User: The target is NirD, the small subunit of nitrite reductase from Actinomycetes, and the binder is a 91-residue minibinder.

Target: MTVLTRETHSTAVETLTWTPVVEEHRLERDVGAAALLKGRHIALYRTWNDRLYASSNVDPDTGASVLSRGIVGESGGVPTIASPLLKAVFNLETGECLTNDELSVETYPVRVVDGIIQVGLDF

Starting binder: MEIEVKEFSDGTKMFSLEVENSNGDTVYVSLFIDEDGEPDYVIVFARPKNKKRVEIQDEDASEDEYKGFGITFEEVEKYKDILLDYYKSLQ

The two are predicted to dock like this:
């Protein structure tokens, strides 16, 4: 069991619920996938070097749940996702939009346990 | 239709099936069973085979939370029942 660190403040103390999603081998390199996890639209990404990332699947520019269908890439060594609609490019490590500093996307921690990808959600 | 089973070290279990929708997307429906043997939740995972562009109609409020995943609520409920029946048959 992963040890969770708690703090006394509500915004700084979050109990992550690790939600199993899919076997690791089902997530292809450089292609996004979408998951509906307990009411949340989550996008999952696997980069060419086998690092895993998760973000909201909702494109903040349009409100459409489409980011997993975008183009997984890299900018200056930073993994990215480009929206299929208006081409906003998001840093998958931070959620910051590289092409519009007024936009961001929520990102989530990802881990693999027993060959299964799990996403950390704060409900 | 082939059901895949994964057992976790903490006693939880995942029962999954794979379907292909009319757009050629691969959709996995997974039923999770907790360590006490009770159904816990269902996950839908969708991976487009052809990397087709997604149409914007999903930006609107929807009565079906699975819209955009290439599967309907009714289909998910049917597959959930199939997975649950399979789990019960093993008990």

How does the binder sit?

Expert: All structures and outcomes here come from computation, not from experiment. The binder's fourth strand pairs with a target strand, Val44 and Ala46 making backbone hydrogen bonds to target Leu36 and Ala34. Binder Tyr66 and Phe69 also cover target Leu36. Binder Lys6 and Phe8 rest on target Ile116, and binder Phe32 on target Pro20. Salt bridges link the binder to target Arg26, Glu28 and Arg69.

User: Each step edits the binder and is compared with the reference, the best design so far. What does Lys6→Asn/Val44→Thr do?

Expert: Lys6 lies against target Ile116, and Val44 pairs with target Leu36. The variant is a poorer predicted binder, so the starting design remains the reference. Its placement is too uncertain to read contacts from. Replacing the long lysine chain and a valine methyl with polar groups may cost nonpolar contact.

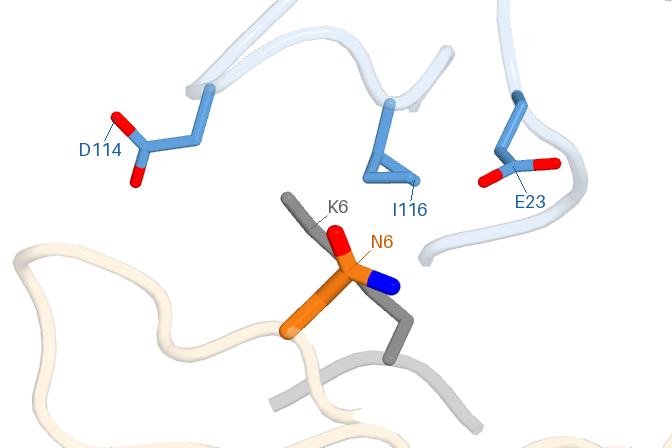
Lys6→Asn near target Glu23, Asp114 and Ile116, with the old side chain gray, the new one orange and target residues blue. These views use one predicted model apiece and draw its polar contacts as dashes; some don't hold up in repeat predictions, and the text doesn't count them.

User: What about Lys51→Asp/Glu65→Asn?

Expert: Both are loop residues: Lys51 touches target Val31, while Glu65 contacts target Leu36 and hydrogen-bonds with His41. Predicted affinity increases, and this becomes the reference. Asp51 has no lasting contact and Asn65 only grazes its old partners, but the binder shifts, its Ser62 bonding with target His41 and its Glu63 meeting target Gly39. The repositioning may explain the gain.

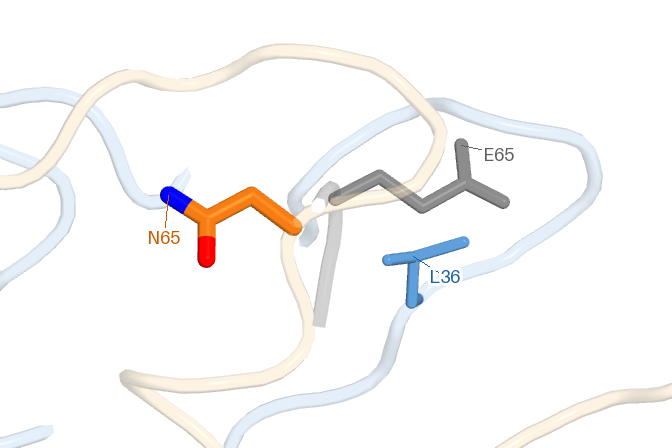
Glu65→Asn beside target Leu36.

User: And Ala61→Asn/Phe69→Ile?

Expert: Ala61 rests on target His41, and Phe69 spans target Ala34, Ala35, Leu36 and His41. Predicted affinity is essentially unchanged, so neither edit is kept. Both positions let go of His41, and the smaller Ile69 retains Ala34 and Leu36. Gains elsewhere, including binder Val44 against target Leu36, may compensate.

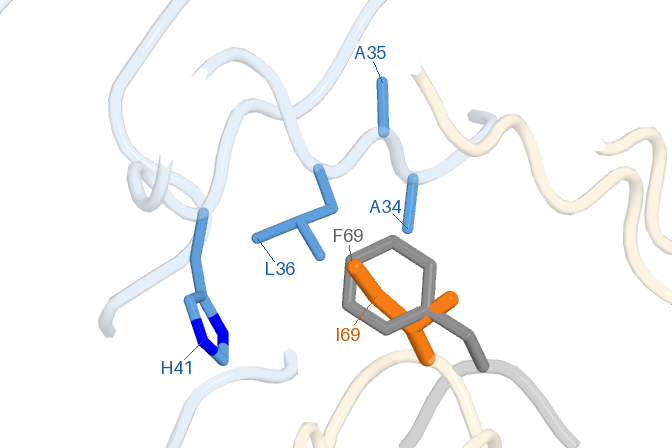
Phe69→Ile with target Ala34, Ala35, Leu36 and His41.

User: How does Met14→Arg/Arg53→Asn fare?

Expert: Met14, on the second strand, touches target Ile116, while Arg53 has no consistent partner. This design is expected to be a stronger binder and takes over as the reference. Arg14 forms a salt bridge with target Glu23, and Asn53 stays free. The new charge pair is the likely reason, though the edits are not tested apart.

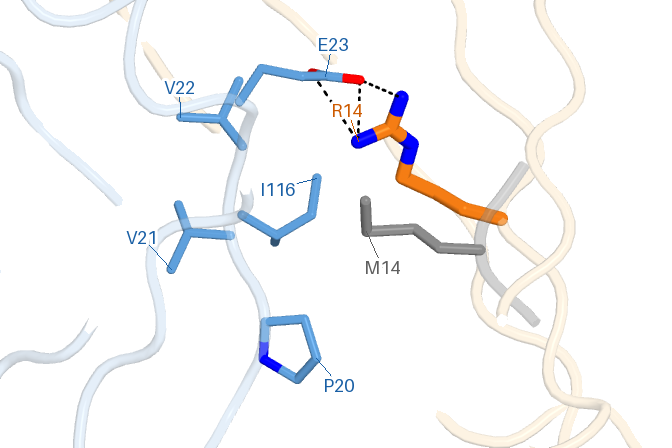
Met14→Arg with target Pro20, Val21, Val22, Glu23 and Ile116.

User: What happens with Arg47→Leu/Glu59→Leu?

Expert: Arg47 leans on target Glu28, and Glu59 skims target Gly63 through Ser65. Binding is predicted to stay about level, and the reference stands. Leu47 adds target Ala33, while Leu59 meets target Val66 and makes a backbone bond with Ser65. Losing the salt bridge from binder Asp25 to target Arg69 may cancel those gains.

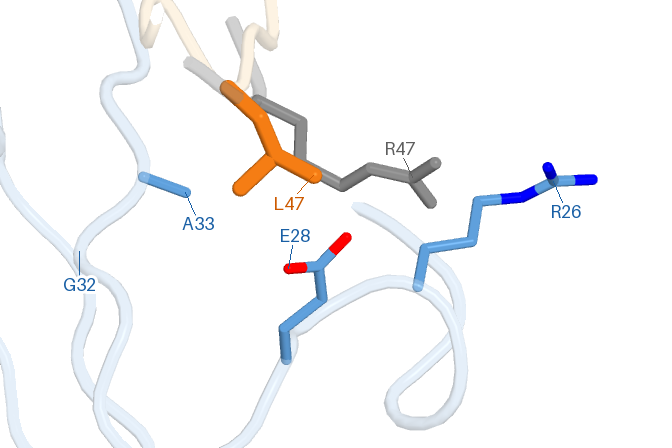
Arg47→Leu with target Arg26, Glu28, Gly32 and Ala33.

User: And Glu59→Arg/Asn65→Asp?

Expert: Glu59 skims that same target loop, and Asn65 brushes target His41. The pair is expected to reduce affinity and is dropped. Arg59 only grazes target Ala64, Asp65 loses contact, and binder Ala61 and Ser62 both release target His41. The altered charges may unsettle this binder loop.

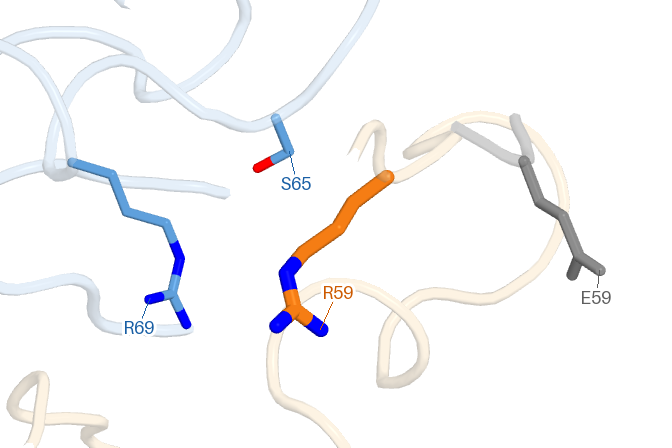
Glu59→Arg near target Ser65 and Arg69, with the old binder laid onto the new pose.

User: What about Phe32→Trp/Lys52→Arg/Asp60→Glu?

Expert: Phe32, on the third strand, sits on target Pro20. Lys52 is free, and Asp60 lightly touches target Thr62 and Gly63. The variant is predicted to bind more tightly and becomes the reference. Trp32 stays on Pro20, while the other new residues make little or no contact. Binder Lys6 trades target Ile116 for a salt bridge with Glu23, and binder Ile56 reaches target Pro84. The larger ring may cover the proline better, but no edit can be credited alone.

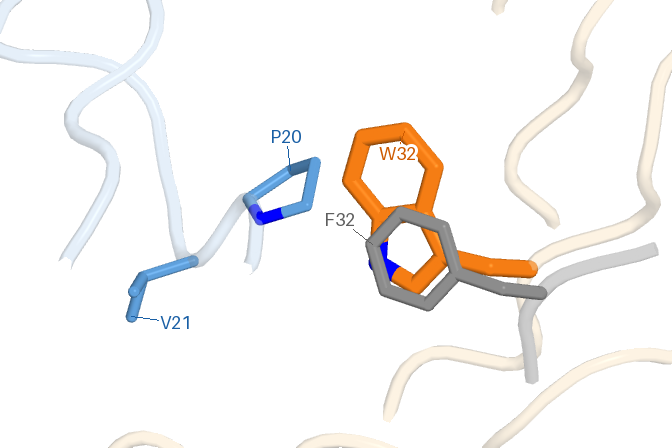
Phe32→Trp beside target Pro20 and Val21.

User: How about Ala46→Ile/Arg47→Lys?

Expert: Ala46 pairs with target Ala34, and Arg47 lies against target Glu28. Predicted affinity hardly moves, so the reference is retained. Ile46 keeps the backbone bond, which needs no particular side chain. Lys47 forms a salt bridge with Glu28, apparently without net benefit.

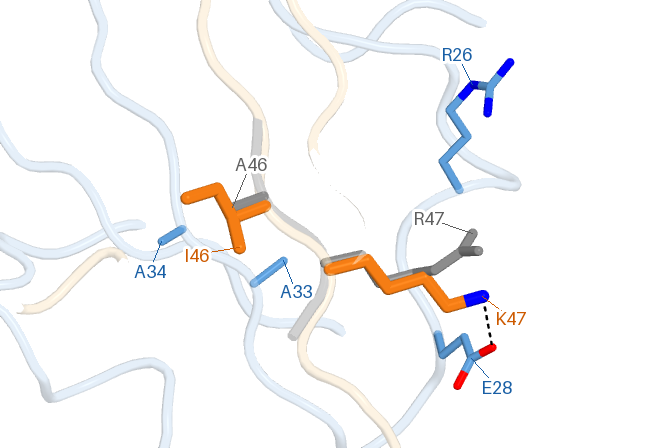
Arg47→Lys/Ala46→Ile with target Arg26, Glu28, Ala33 and Ala34.

User: What does Phe8→Met/Val54→Pro do?

Expert: Phe8, on the first strand, contacts target Ile116, and Val54 just reaches target Arg69. The result is a better predicted binder, and both edits carry forward. Met8 spreads across target Val113, Asp114 and Ile116, while Pro54 remains marginal. The binder shifts, its Lys6 and Ser9 bonding with target Asp114, and its Ile43 and Phe45 now supplying the strand pairing. Flexible methionine may fit this patch better than a rigid ring, though proline could also contribute by stiffening its loop.

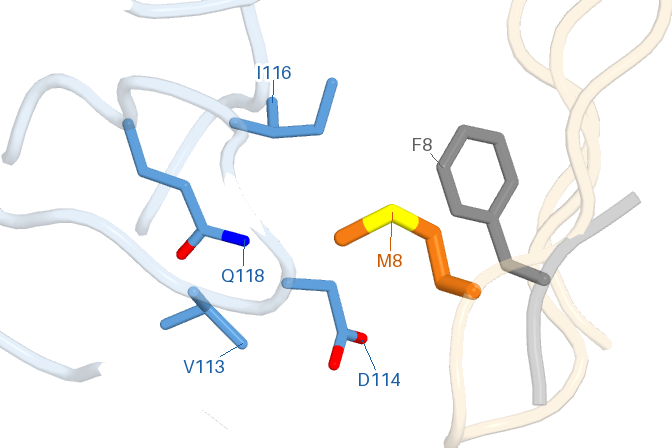
Phe8→Met with target Val113, Asp114, Ile116 and Gln118.

User: And Trp32→Phe/Glu60→Asn?

Expert: Trp32 now bridges target Pro20 and Ile116, and Glu60 skims target Thr62 through Ala64. Predicted affinity decreases sharply, and the edits are discarded. Phe32 reaches only Pro20, and Asn60 brushes target Leu85. As the binder shifts, its Met8 leaves target Val113 and Asp114. The larger ring may be holding this nonpolar cluster together, although position 60 changes too.

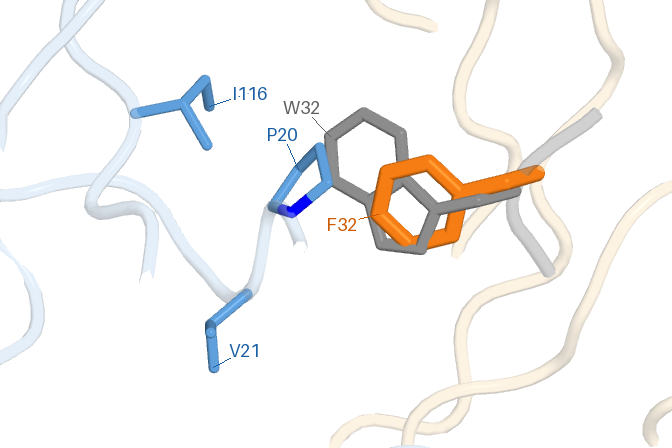
Trp32→Phe with target Pro20, Val21 and Ile116.

User: What about Glu7→Thr/Gln57→Phe/Lys80→Gly?

Expert: Only Gln57 meets the target, lightly, at Ala64, Val66 and Leu85. This variant is expected to be a weaker binder, so the reference holds. Phe57 finds no firmer contact, and Thr7 and Gly80 find none. The binder moves, loosening the hold of its Lys6 and Met8 around target Asp114. Glycine may destabilize the binder's helix, an indirect effect at most.

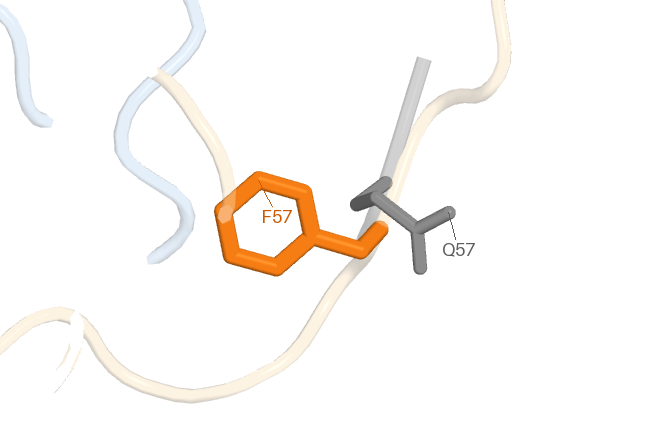
Gln57→Phe, with no target residue close enough to draw.

User: How does Glu55→Val/Lys80→Gly fare?

Expert: Glu55 has a hydrogen bond to target Arg69 involving the backbone, while Lys80 is off the interface. The design is predicted to bind much more weakly and is set aside. Val55 loses contact, the pose shifts, and binder Tyr28 and Asp40 no longer lie against target Val22 and Lys38. Gly80 is shared with the previous step, which makes it a suspect without isolating it.

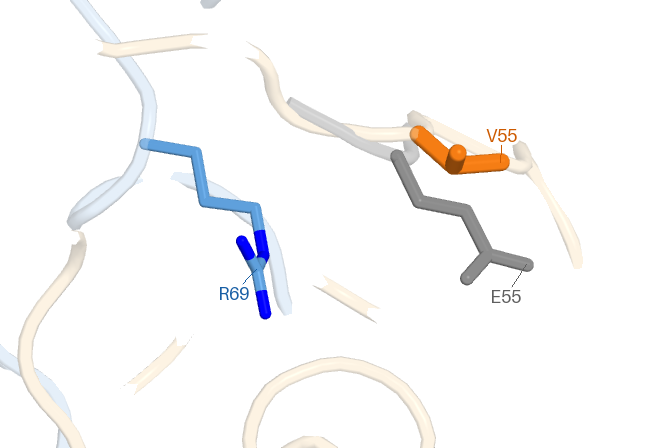
Glu55→Val near target Arg69.

User: And Lys6→Arg/Tyr41→Phe/Phe45→Asp?

Expert: Lys6 bonds to the backbone of target Asp114 and touches Ile116. Tyr41 grazes target Leu36 and Leu37, and Phe45 pairs with target Ala34 while covering it and Leu36. The trio is expected to reduce affinity greatly and is not kept. In a different pose, Arg6 retains the old contacts, Phe41 meets target Thr19, Pro20 and Lys38, and Asp45 forms a salt bridge with target Arg26. A charge probably suits the nonpolar strand poorly, since position 45 abandons its pairing.

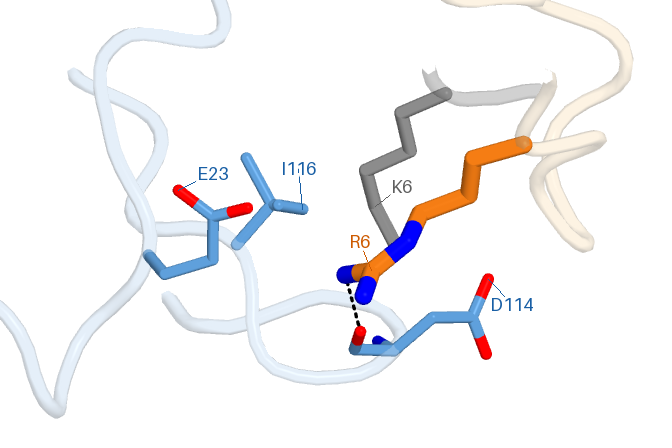
Lys6→Arg with target Glu23, Asp114 and Ile116.

User: What happens with Asp36→Asn/Glu74→Lys?

Expert: Neither Asp36, in a loop, nor Glu74, in the helix, has a regular target partner. The variant is a far poorer predicted binder, leaving the reference in place. The new residues make no lasting contact either, yet binder Phe45 stops covering target Ala34 and Leu36. The contacts do not explain how these edits cause that.

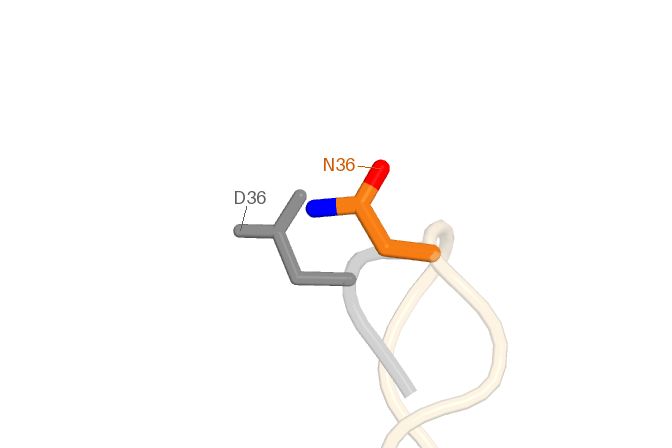
Asp36→Asn, with the old binder laid onto the new pose and no target residue close enough to draw.

User: What about Trp32→Phe/Phe45→Leu/Glu60→Asn?

Expert: Trp32 spans target Pro20 and Ile116, Phe45 sits on target Ala34 and Leu36, and Glu60 skims the loop around target Gly63. Predicted affinity decreases steeply, so none is adopted. Phe32 again misses Ile116, Asn60 stays peripheral, and Leu45 gives up the backbone bond, moving to target Val22, Ala33 and Ala35. The other two edits already cause a large predicted loss, so leucine fails to rescue them, and its own effect is unclear.

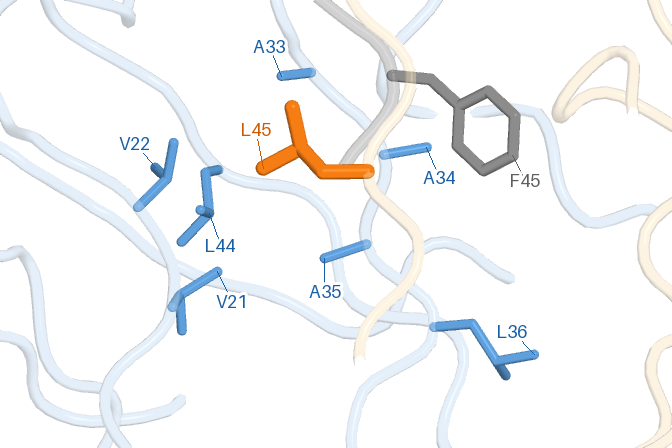
Phe45→Leu among target Val21, Val22, Ala33 to Leu36, and Leu44.

User: And Glu55→Val/Phe73→Lys?

Expert: Glu55 bonds with target Arg69, and Phe73, in the helix, is away from the target. This is expected to be a comparable binder, and the reference stays. The pose differs, with Val55 brushing target Ala34 and Lys73 free. Val55 thus need not be costly, which adds suspicion to Gly80, though the different pose clouds the comparison.

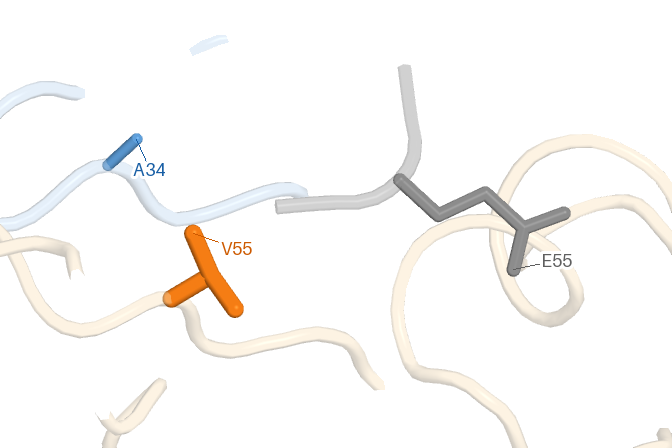
Glu55→Val near target Ala34, with the old binder laid onto the new pose.

User: How about Asn23→Ser/Asp40→Gln/Phe69→Gln?

Expert: Asn23 grazes target Arg69, Asp40 forms a salt bridge with target Lys38, and Phe69 covers target Leu36, His41 and Ser65. The variant is expected to be a much weaker binder and is dropped. Ser23 loses contact, neutral Gln40 gives up the salt bridge, and Gln69 leaves Leu36 and His41. Since isoleucine was tolerated at 69 earlier, lost nonpolar character may matter there, alongside the lost charge pair.

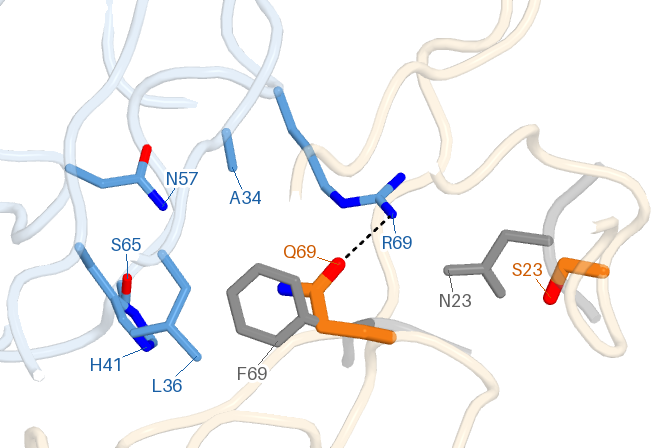
Phe69→Gln/Asn23→Ser with target Ala34, Leu36, His41, Asn57, Ser65 and Arg69.

User: Which design is best overall, and what does this target want?

Expert: The best is the reference reached with Phe8→Met/Val54→Pro, which also carries Lys51→Asp/Glu65→Asn, Met14→Arg/Arg53→Asn and Phe32→Trp/Lys52→Arg/Asp60→Glu. It is predicted to bind far more tightly than the start, with a confidently modelled interface.

Final binder: MEIEVKEMSDGTKRFSLEVENSNGDTVYVSLWIDEDGEPDYVIVFARPKNDRNPEIQDEEASEDNYKGFGITFEEVEKYKDILLDYYKSLQ

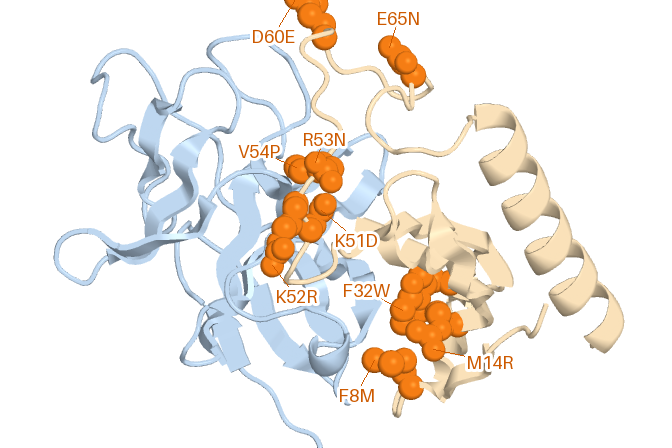
The whole final complex, with the target pale blue, the binder pale orange and side chains that differ from the start as orange spheres.

The predictions favor a binder strand paired with target Ala34 and Leu36, with nonpolar cover from binder Phe45, Tyr66 and Phe69. Around target Pro20, Val113 and Ile116, they favor a large aromatic at binder position 32, a flexible nonpolar chain at 8, and a long basic residue at 6 reaching the backbone of target Asp114. Complementary charges surround this core: binder Arg14 with target Glu23, binder Asp40 with target Lys38, and binder Asp25 and Asp51 with target Arg69. Binder Ala61 and Ser62 hold target His41.

Because edits come in groups, the warnings are inferences. The predictions argue against shrinking binder Trp32, putting charged or polar residues at 45 or 69, neutralizing Asp40, placing glycine in the helix, or assuming that positions off the interface are free to change.